The nanobody covers a patch of helix and loop on a DUF6876 family protein from Chryseobacterium, where leucine and aromatic side chains lie among acidic ones. All structures and binding changes described here are computational predictions rather than observations.

Target sequence: MMVRKALKNSANDLYDFYQYPEELHSYRGLISITLGIHDLITEENCSWILDVILENQQTLSDHNIQIWELYRIGQDTFNLTGSTDNGEVIFTCENQKFKSFWDYLQIIKKGYLLCLPVERNIY

Starting nanobody: EVQLVESGGGLVQAGESLRLSCAASGSLDDVALMGWYRQPPGKQREGVAAIGPGDSLRYAESVKGRFAISKANAKNTVYLQMNSLRPEDTAVYYCKVLKRDGAYWGQGTQVTVSS

Numbering is sequential along each chain. Initially, the binder's L33, P53 and L98 gather around target L14, its Y37, A50 and R58 meet target F17, and its A32 and R100 rest against target F101. Binder K96 and R58 form salt bridges with target D16 and E43, respectively. All substitutions are in the binder.

## Round 1: A103V

A103V in CDR3 gives a far better predicted binder and is carried forward. Alanine makes no stable contact, whereas valine lies against target N9 and D13. Binder L98 also reaches target F101, and the backbone of binder K99 hydrogen-bonds to target N9. A better-seated CDR3 apparently outweighs the loss of binder R58's contacts with target Y15 and E43.

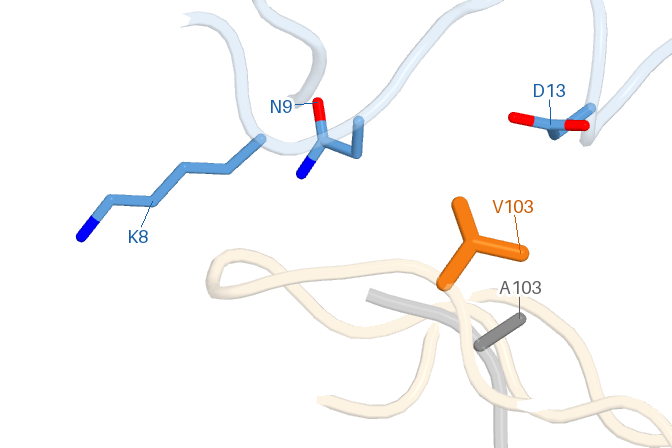
A103V near target K8, N9 and D13, with the old side chain gray, the new one orange and target residues blue. The close-ups each come from a single predicted structure, whose polar contacts are dashed; the text counts only contacts that most of the models share.

## Round 2: G102R

With G102R, the design ranks far lower. The CDR3 glycine only grazes target K8, and the arginine variant cannot be placed reliably. The loop may need glycine's small size or backbone freedom.

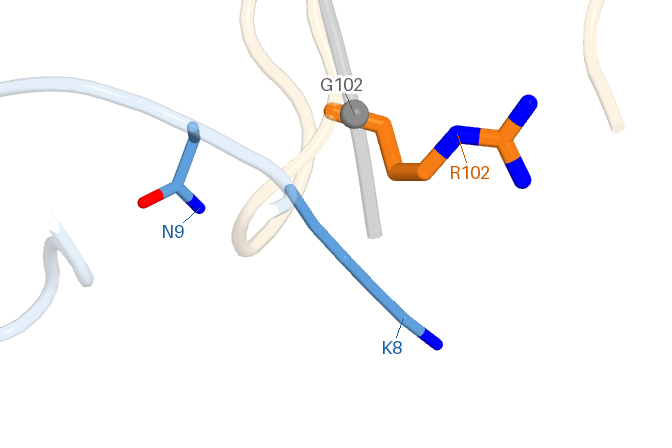
G102R laid onto the earlier design's pose, near target K8 and N9.

## Round 3: S56R

S56R in CDR2 leaves predicted affinity about the same and is not retained. Serine has no lasting contact, while arginine reaches target E43, and binder R58 recovers its contacts with target Y15 and E43. However, binder K99 and V103 lose their hold on target N9, so gains and losses may cancel.

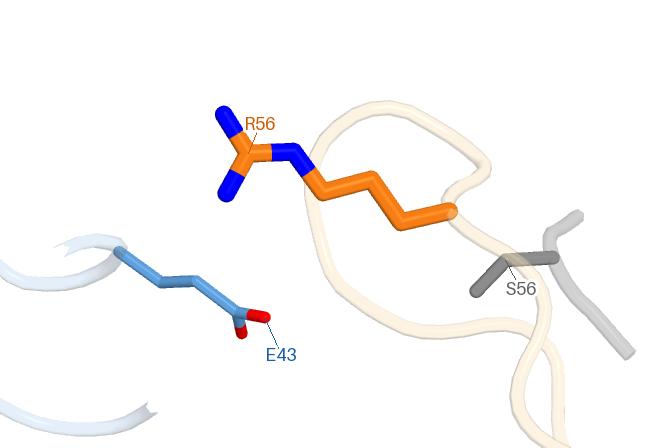
S56R beside target E43.

## Round 4: L98V

L98V in CDR3 ranks higher and joins A103V in the best design so far. Leucine touches target N9, D13, L14 and F101, but valine keeps only L14, and binder P53 loses its contact with L14. Fewer contacts do not explain the gain, though the shorter side chain may fit more comfortably.

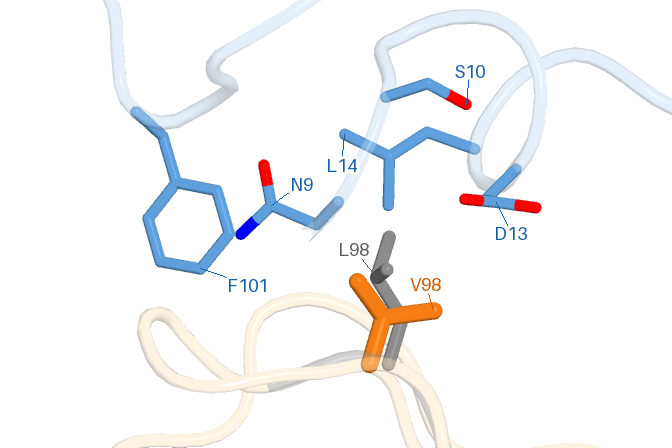
L98V among target N9, S10, D13, L14 and F101.

## Round 5: V98I

V98I makes a much poorer predicted binder. Isoleucine adds target D13 and F101 to valine's contact with L14, while binder V103 parts from target N9. As with leucine, extra bulk brings more contacts without benefit, perhaps because it disturbs the seating of CDR3.

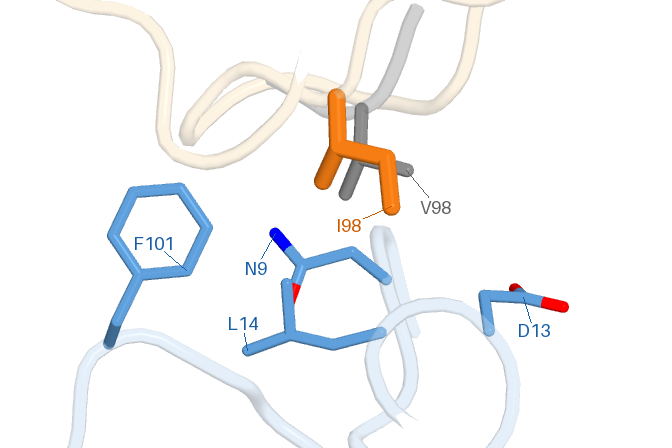
V98I with target N9, D13, L14 and F101.

## Round 6: K96Y

Predicted affinity is far lower with K96Y. The CDR3 lysine forms a salt bridge with target D16 and a hydrogen bond to the backbone of target D13, whereas the tyrosine variant has no dependable binding mode. A neutral ring probably cannot replace a flexible, positive side chain at this acidic site.

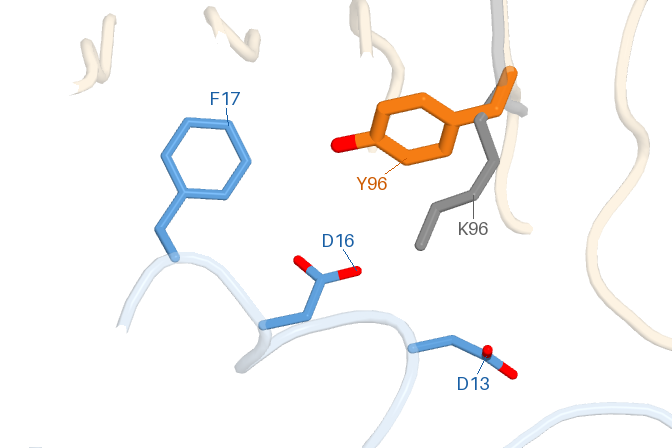
K96Y overlaid on the earlier design's pose, with target D13, D16 and F17.

## Round 7: A50I

A50I in CDR2 ranks much lower. Both side chains contact target F17, but the pose shifts with isoleucine. Binder P53 gains target Y15, while binder Y37 loses target F17, R58 its hydrogen bond to the target L14 backbone, and V103 target N9. The space beside F17 seems too tight for isoleucine.

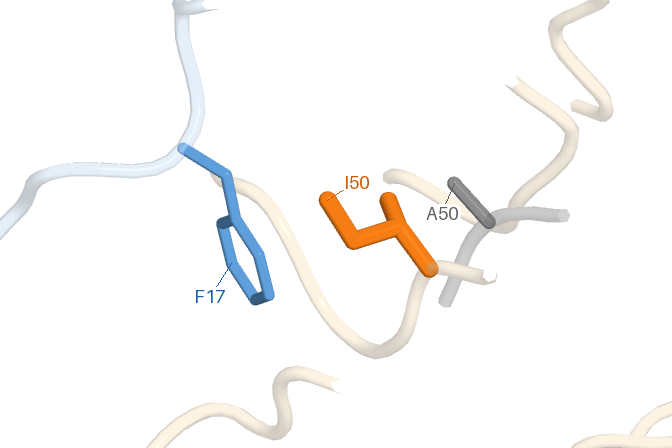
A50I against target F17.

## Round 8: G102S

G102S yields a far poorer predicted binder. Serine brushes target A6 where glycine brushes K8. Binder E46 gains a hydrogen bond to target Y20, but binder V103 loses target N9. That even a small, neutral side chain is costly suggests the loop depends on glycine itself.

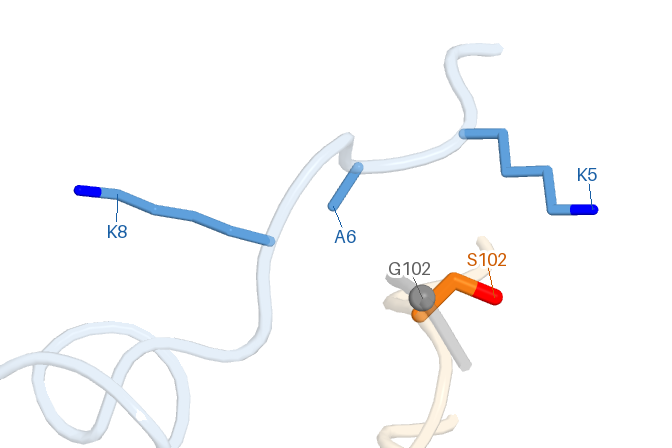
G102S near target K5, A6 and K8.

## Round 9: V103S

After V103S, predicted affinity is much lower. Serine trades valine's packing against target N9 and D13 for a hydrogen bond to D13, and the bond from binder K99's backbone to N9 disappears. Valine has outperformed both alanine and serine, suggesting that filling this space matters despite the polar surroundings.

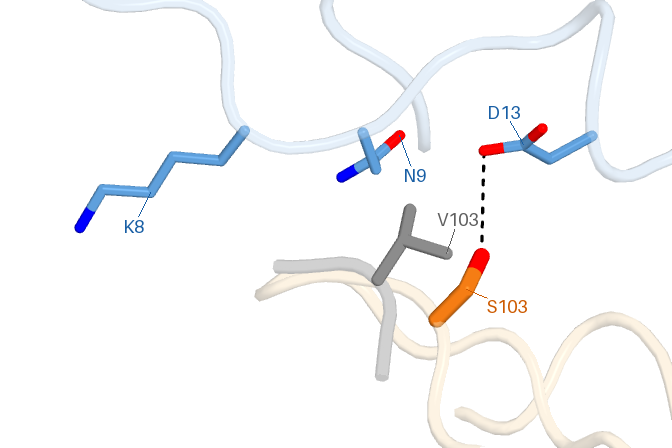
V103S beside target K8, N9 and D13.

## Round 10: L33I

The CDR1 substitution L33I ranks far lower. Leucine rests against target L14, while its isomer leaves the complex without a reliable placement. Both are hydrophobic, so the position of the branch probably matters.

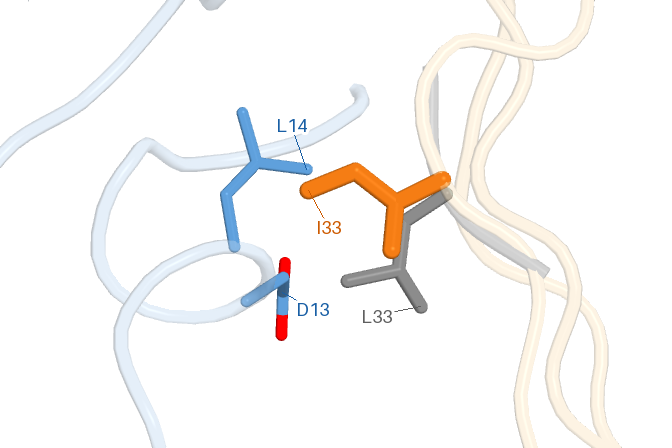
L33I superimposed on the earlier design's pose, near target D13 and L14.

## Round 11: L33D

L33D produces a much poorer predicted binder. In place of leucine's contact with target L14, no trustworthy arrangement emerges. Aspartate would put a negative charge beside a hydrophobic residue and near target D13. Together with the isoleucine result, this suggests a need for both leucine's shape and its nonpolar character.

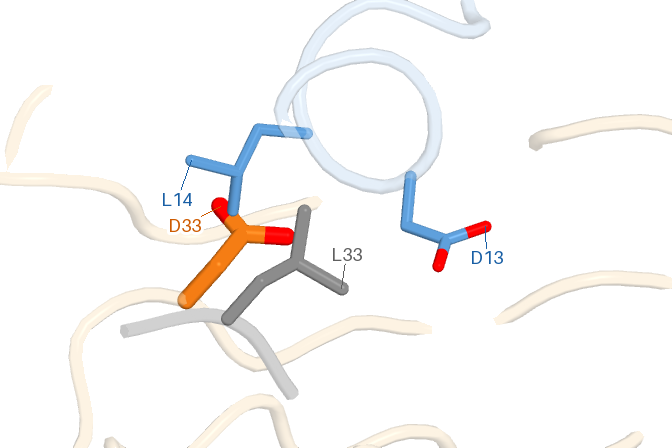
L33D with target D13 and L14.

## Round 12: R58E

Predicted affinity is far lower with R58E in CDR2. In the best design so far, arginine touches target F17, hydrogen-bonds to the target L14 backbone and again forms a salt bridge with target E43. Glutamate keeps only the F17 contact, and its charge is likely unwelcome near E43.

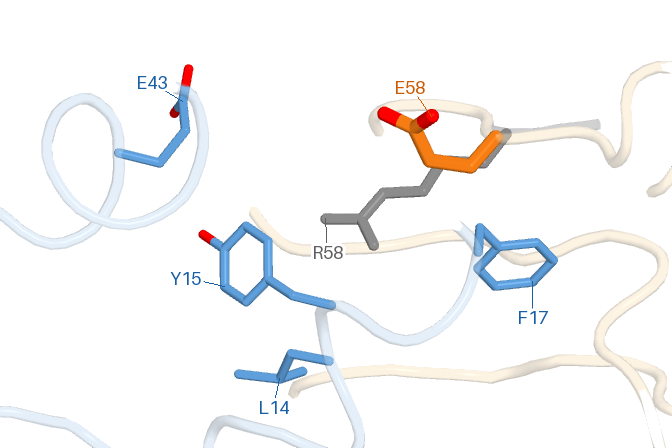
R58E among target L14, Y15, F17 and E43.

## Round 13: K96I and G102N

Together, K96I and G102N rank much lower. Isoleucine cannot make lysine's bonds to target D13 and D16, asparagine replaces the glycine near target K8, and the binding mode becomes uncertain. Both positions have proved sensitive alone, so either could be responsible.

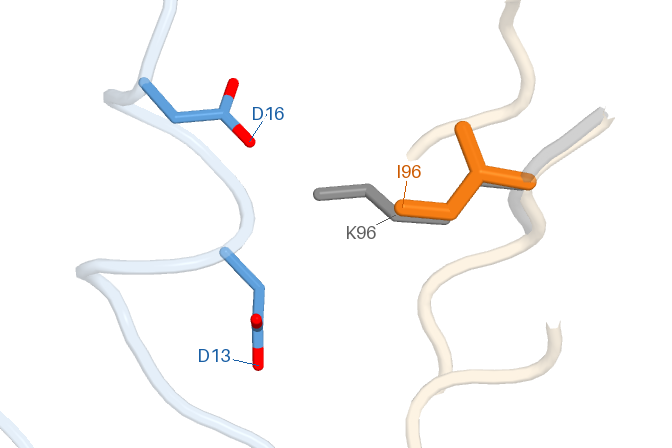
K96I laid onto the earlier design's pose, beside target D13 and D16.

## Round 14: A32G and P53R

Combining A32G and P53R gives a better predicted binder, and both are carried forward. In CDR1, alanine's packing against target F101 gives way to glycine's faint contact with L14 and F101. In CDR2, a proline with no stable contact becomes an arginine that lies against F101 and forms a salt bridge with target E44. Glycine may make room for arginine, but their contributions cannot be separated.

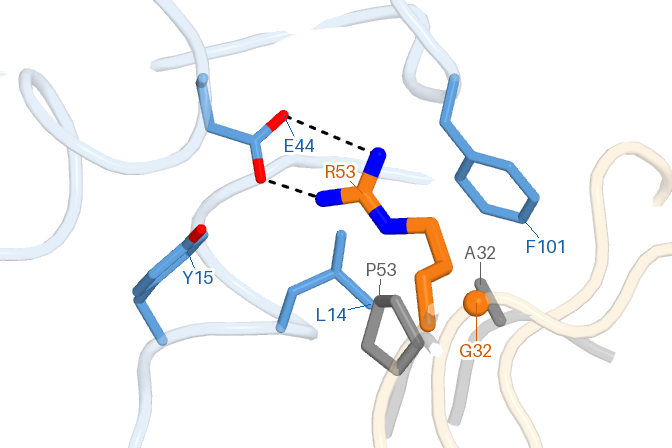
P53R and A32G with target L14, Y15, E44 and F101.

## Round 15: Y59K

Y59K in CDR2 ranks about the same and is not kept. Tyrosine and lysine each only skim target F17, so this side chain appears to contribute little.

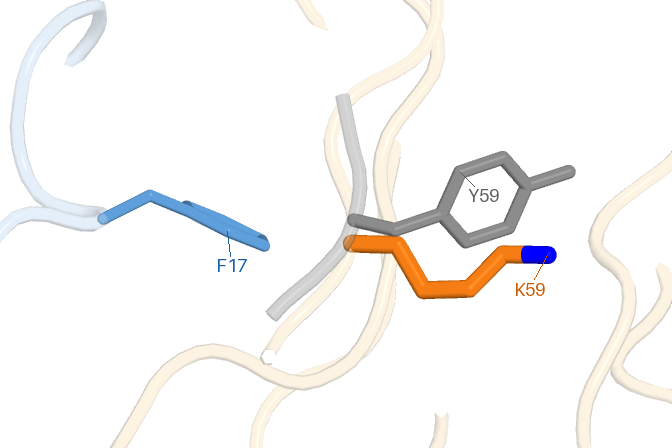
Y59K near target F17.

## Round 16: A50I and V98N

A50I with V98N is a far poorer predicted binder. Alanine contacts target F17 and valine now contacts target D13 and L14, but the variant cannot be positioned with confidence. A50I is already costly alone, so the effect of a polar residue at 98 remains unresolved.

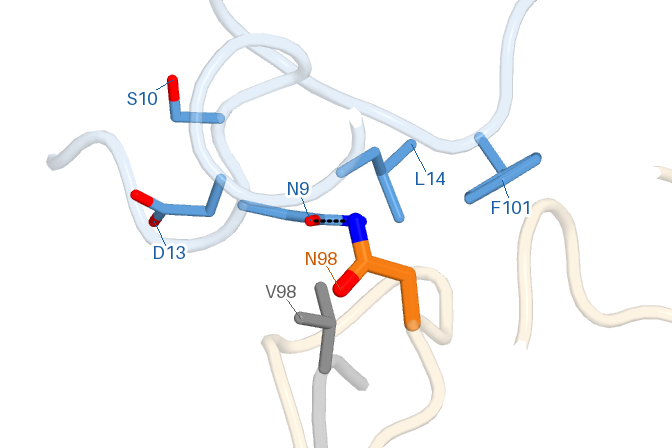
V98N among target N9, S10, D13, L14 and F101.

## Round 17: R53K and G102M

With R53K and G102M, predicted affinity is much lower. Arginine engages target E44 and F101 and glycine grazes target K8, whereas the variant has no reliable binding mode. Losing the glycine could suffice, leaving open whether lysine can stand in for arginine.

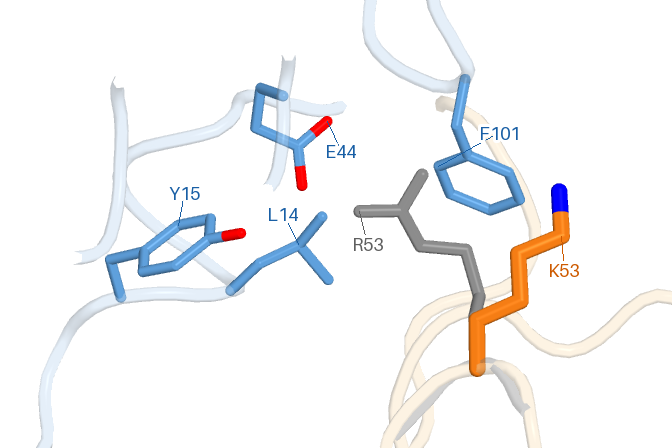
R53K overlaid on the earlier design's pose, with target L14, Y15, E44 and F101.

## Round 18: G32I

G32I ranks far lower. Isoleucine turns glycine's light touch on target L14 and F101 into full contact, but binder V103 loses target N9. Added bulk here may keep CDR3 from settling against the target.

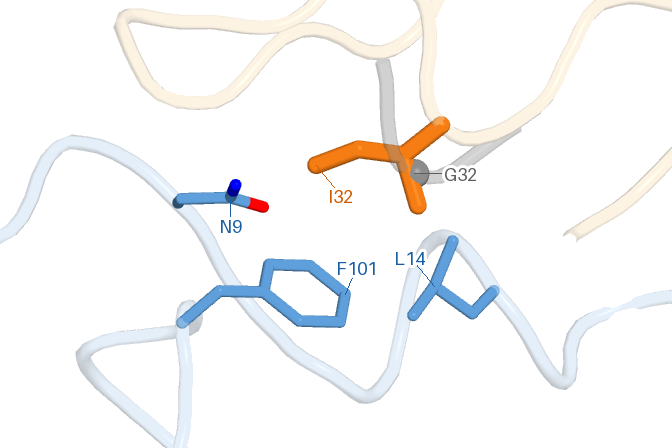
G32I beside target N9, L14 and F101.

## The resulting design

The best design overall comes from round 14 and carries A32G, P53R, L98V and A103V. It is a far better predicted binder than the starting nanobody, and its interface is modelled with confidence.

Final nanobody: EVQLVESGGGLVQAGESLRLSCAASGSLDDVGLMGWYRQPPGKQREGVAAIGRGDSLRYAESVKGRFAISKANAKNTVYLQMNSLRPEDTAVYYCKVVKRDGVYWGQGTQVTVSS

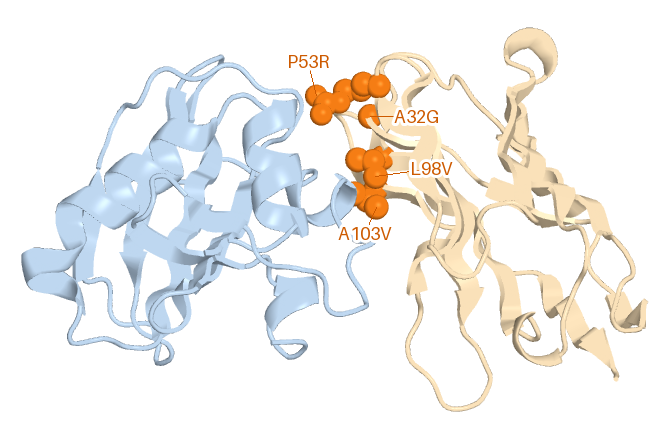
The final complex, with the target pale blue, the binder pale orange and side chains that differ from the start as orange spheres.

## What this target wants

The predictions favor closely fitted side chains around target L14 and F17: binder L33 and V98 against the former, and the small A50 against the latter, alongside Y37, which also hydrogen-bonds to target D16. Along CDR3, they favor valine at 103 against target N9 and D13, glycine at 102, and a backbone hydrogen bond from K99 to N9.

The target's acidic residues call for long, positive partners in these models: binder K96 for D16, R58 for E43, and R53 for E44. R53 also joins binder R100 against target F101, although its benefit is seen only together with glycine at 32.

The predictions disfavor isoleucine at binder positions 32, 33, 50 and 98, negative charge at 33 or 58, and the replacements tried for K96 and G102. Extra contacts alone are a poor guide, since several variants that add them rank lower while loosening CDR3's hold on target N9.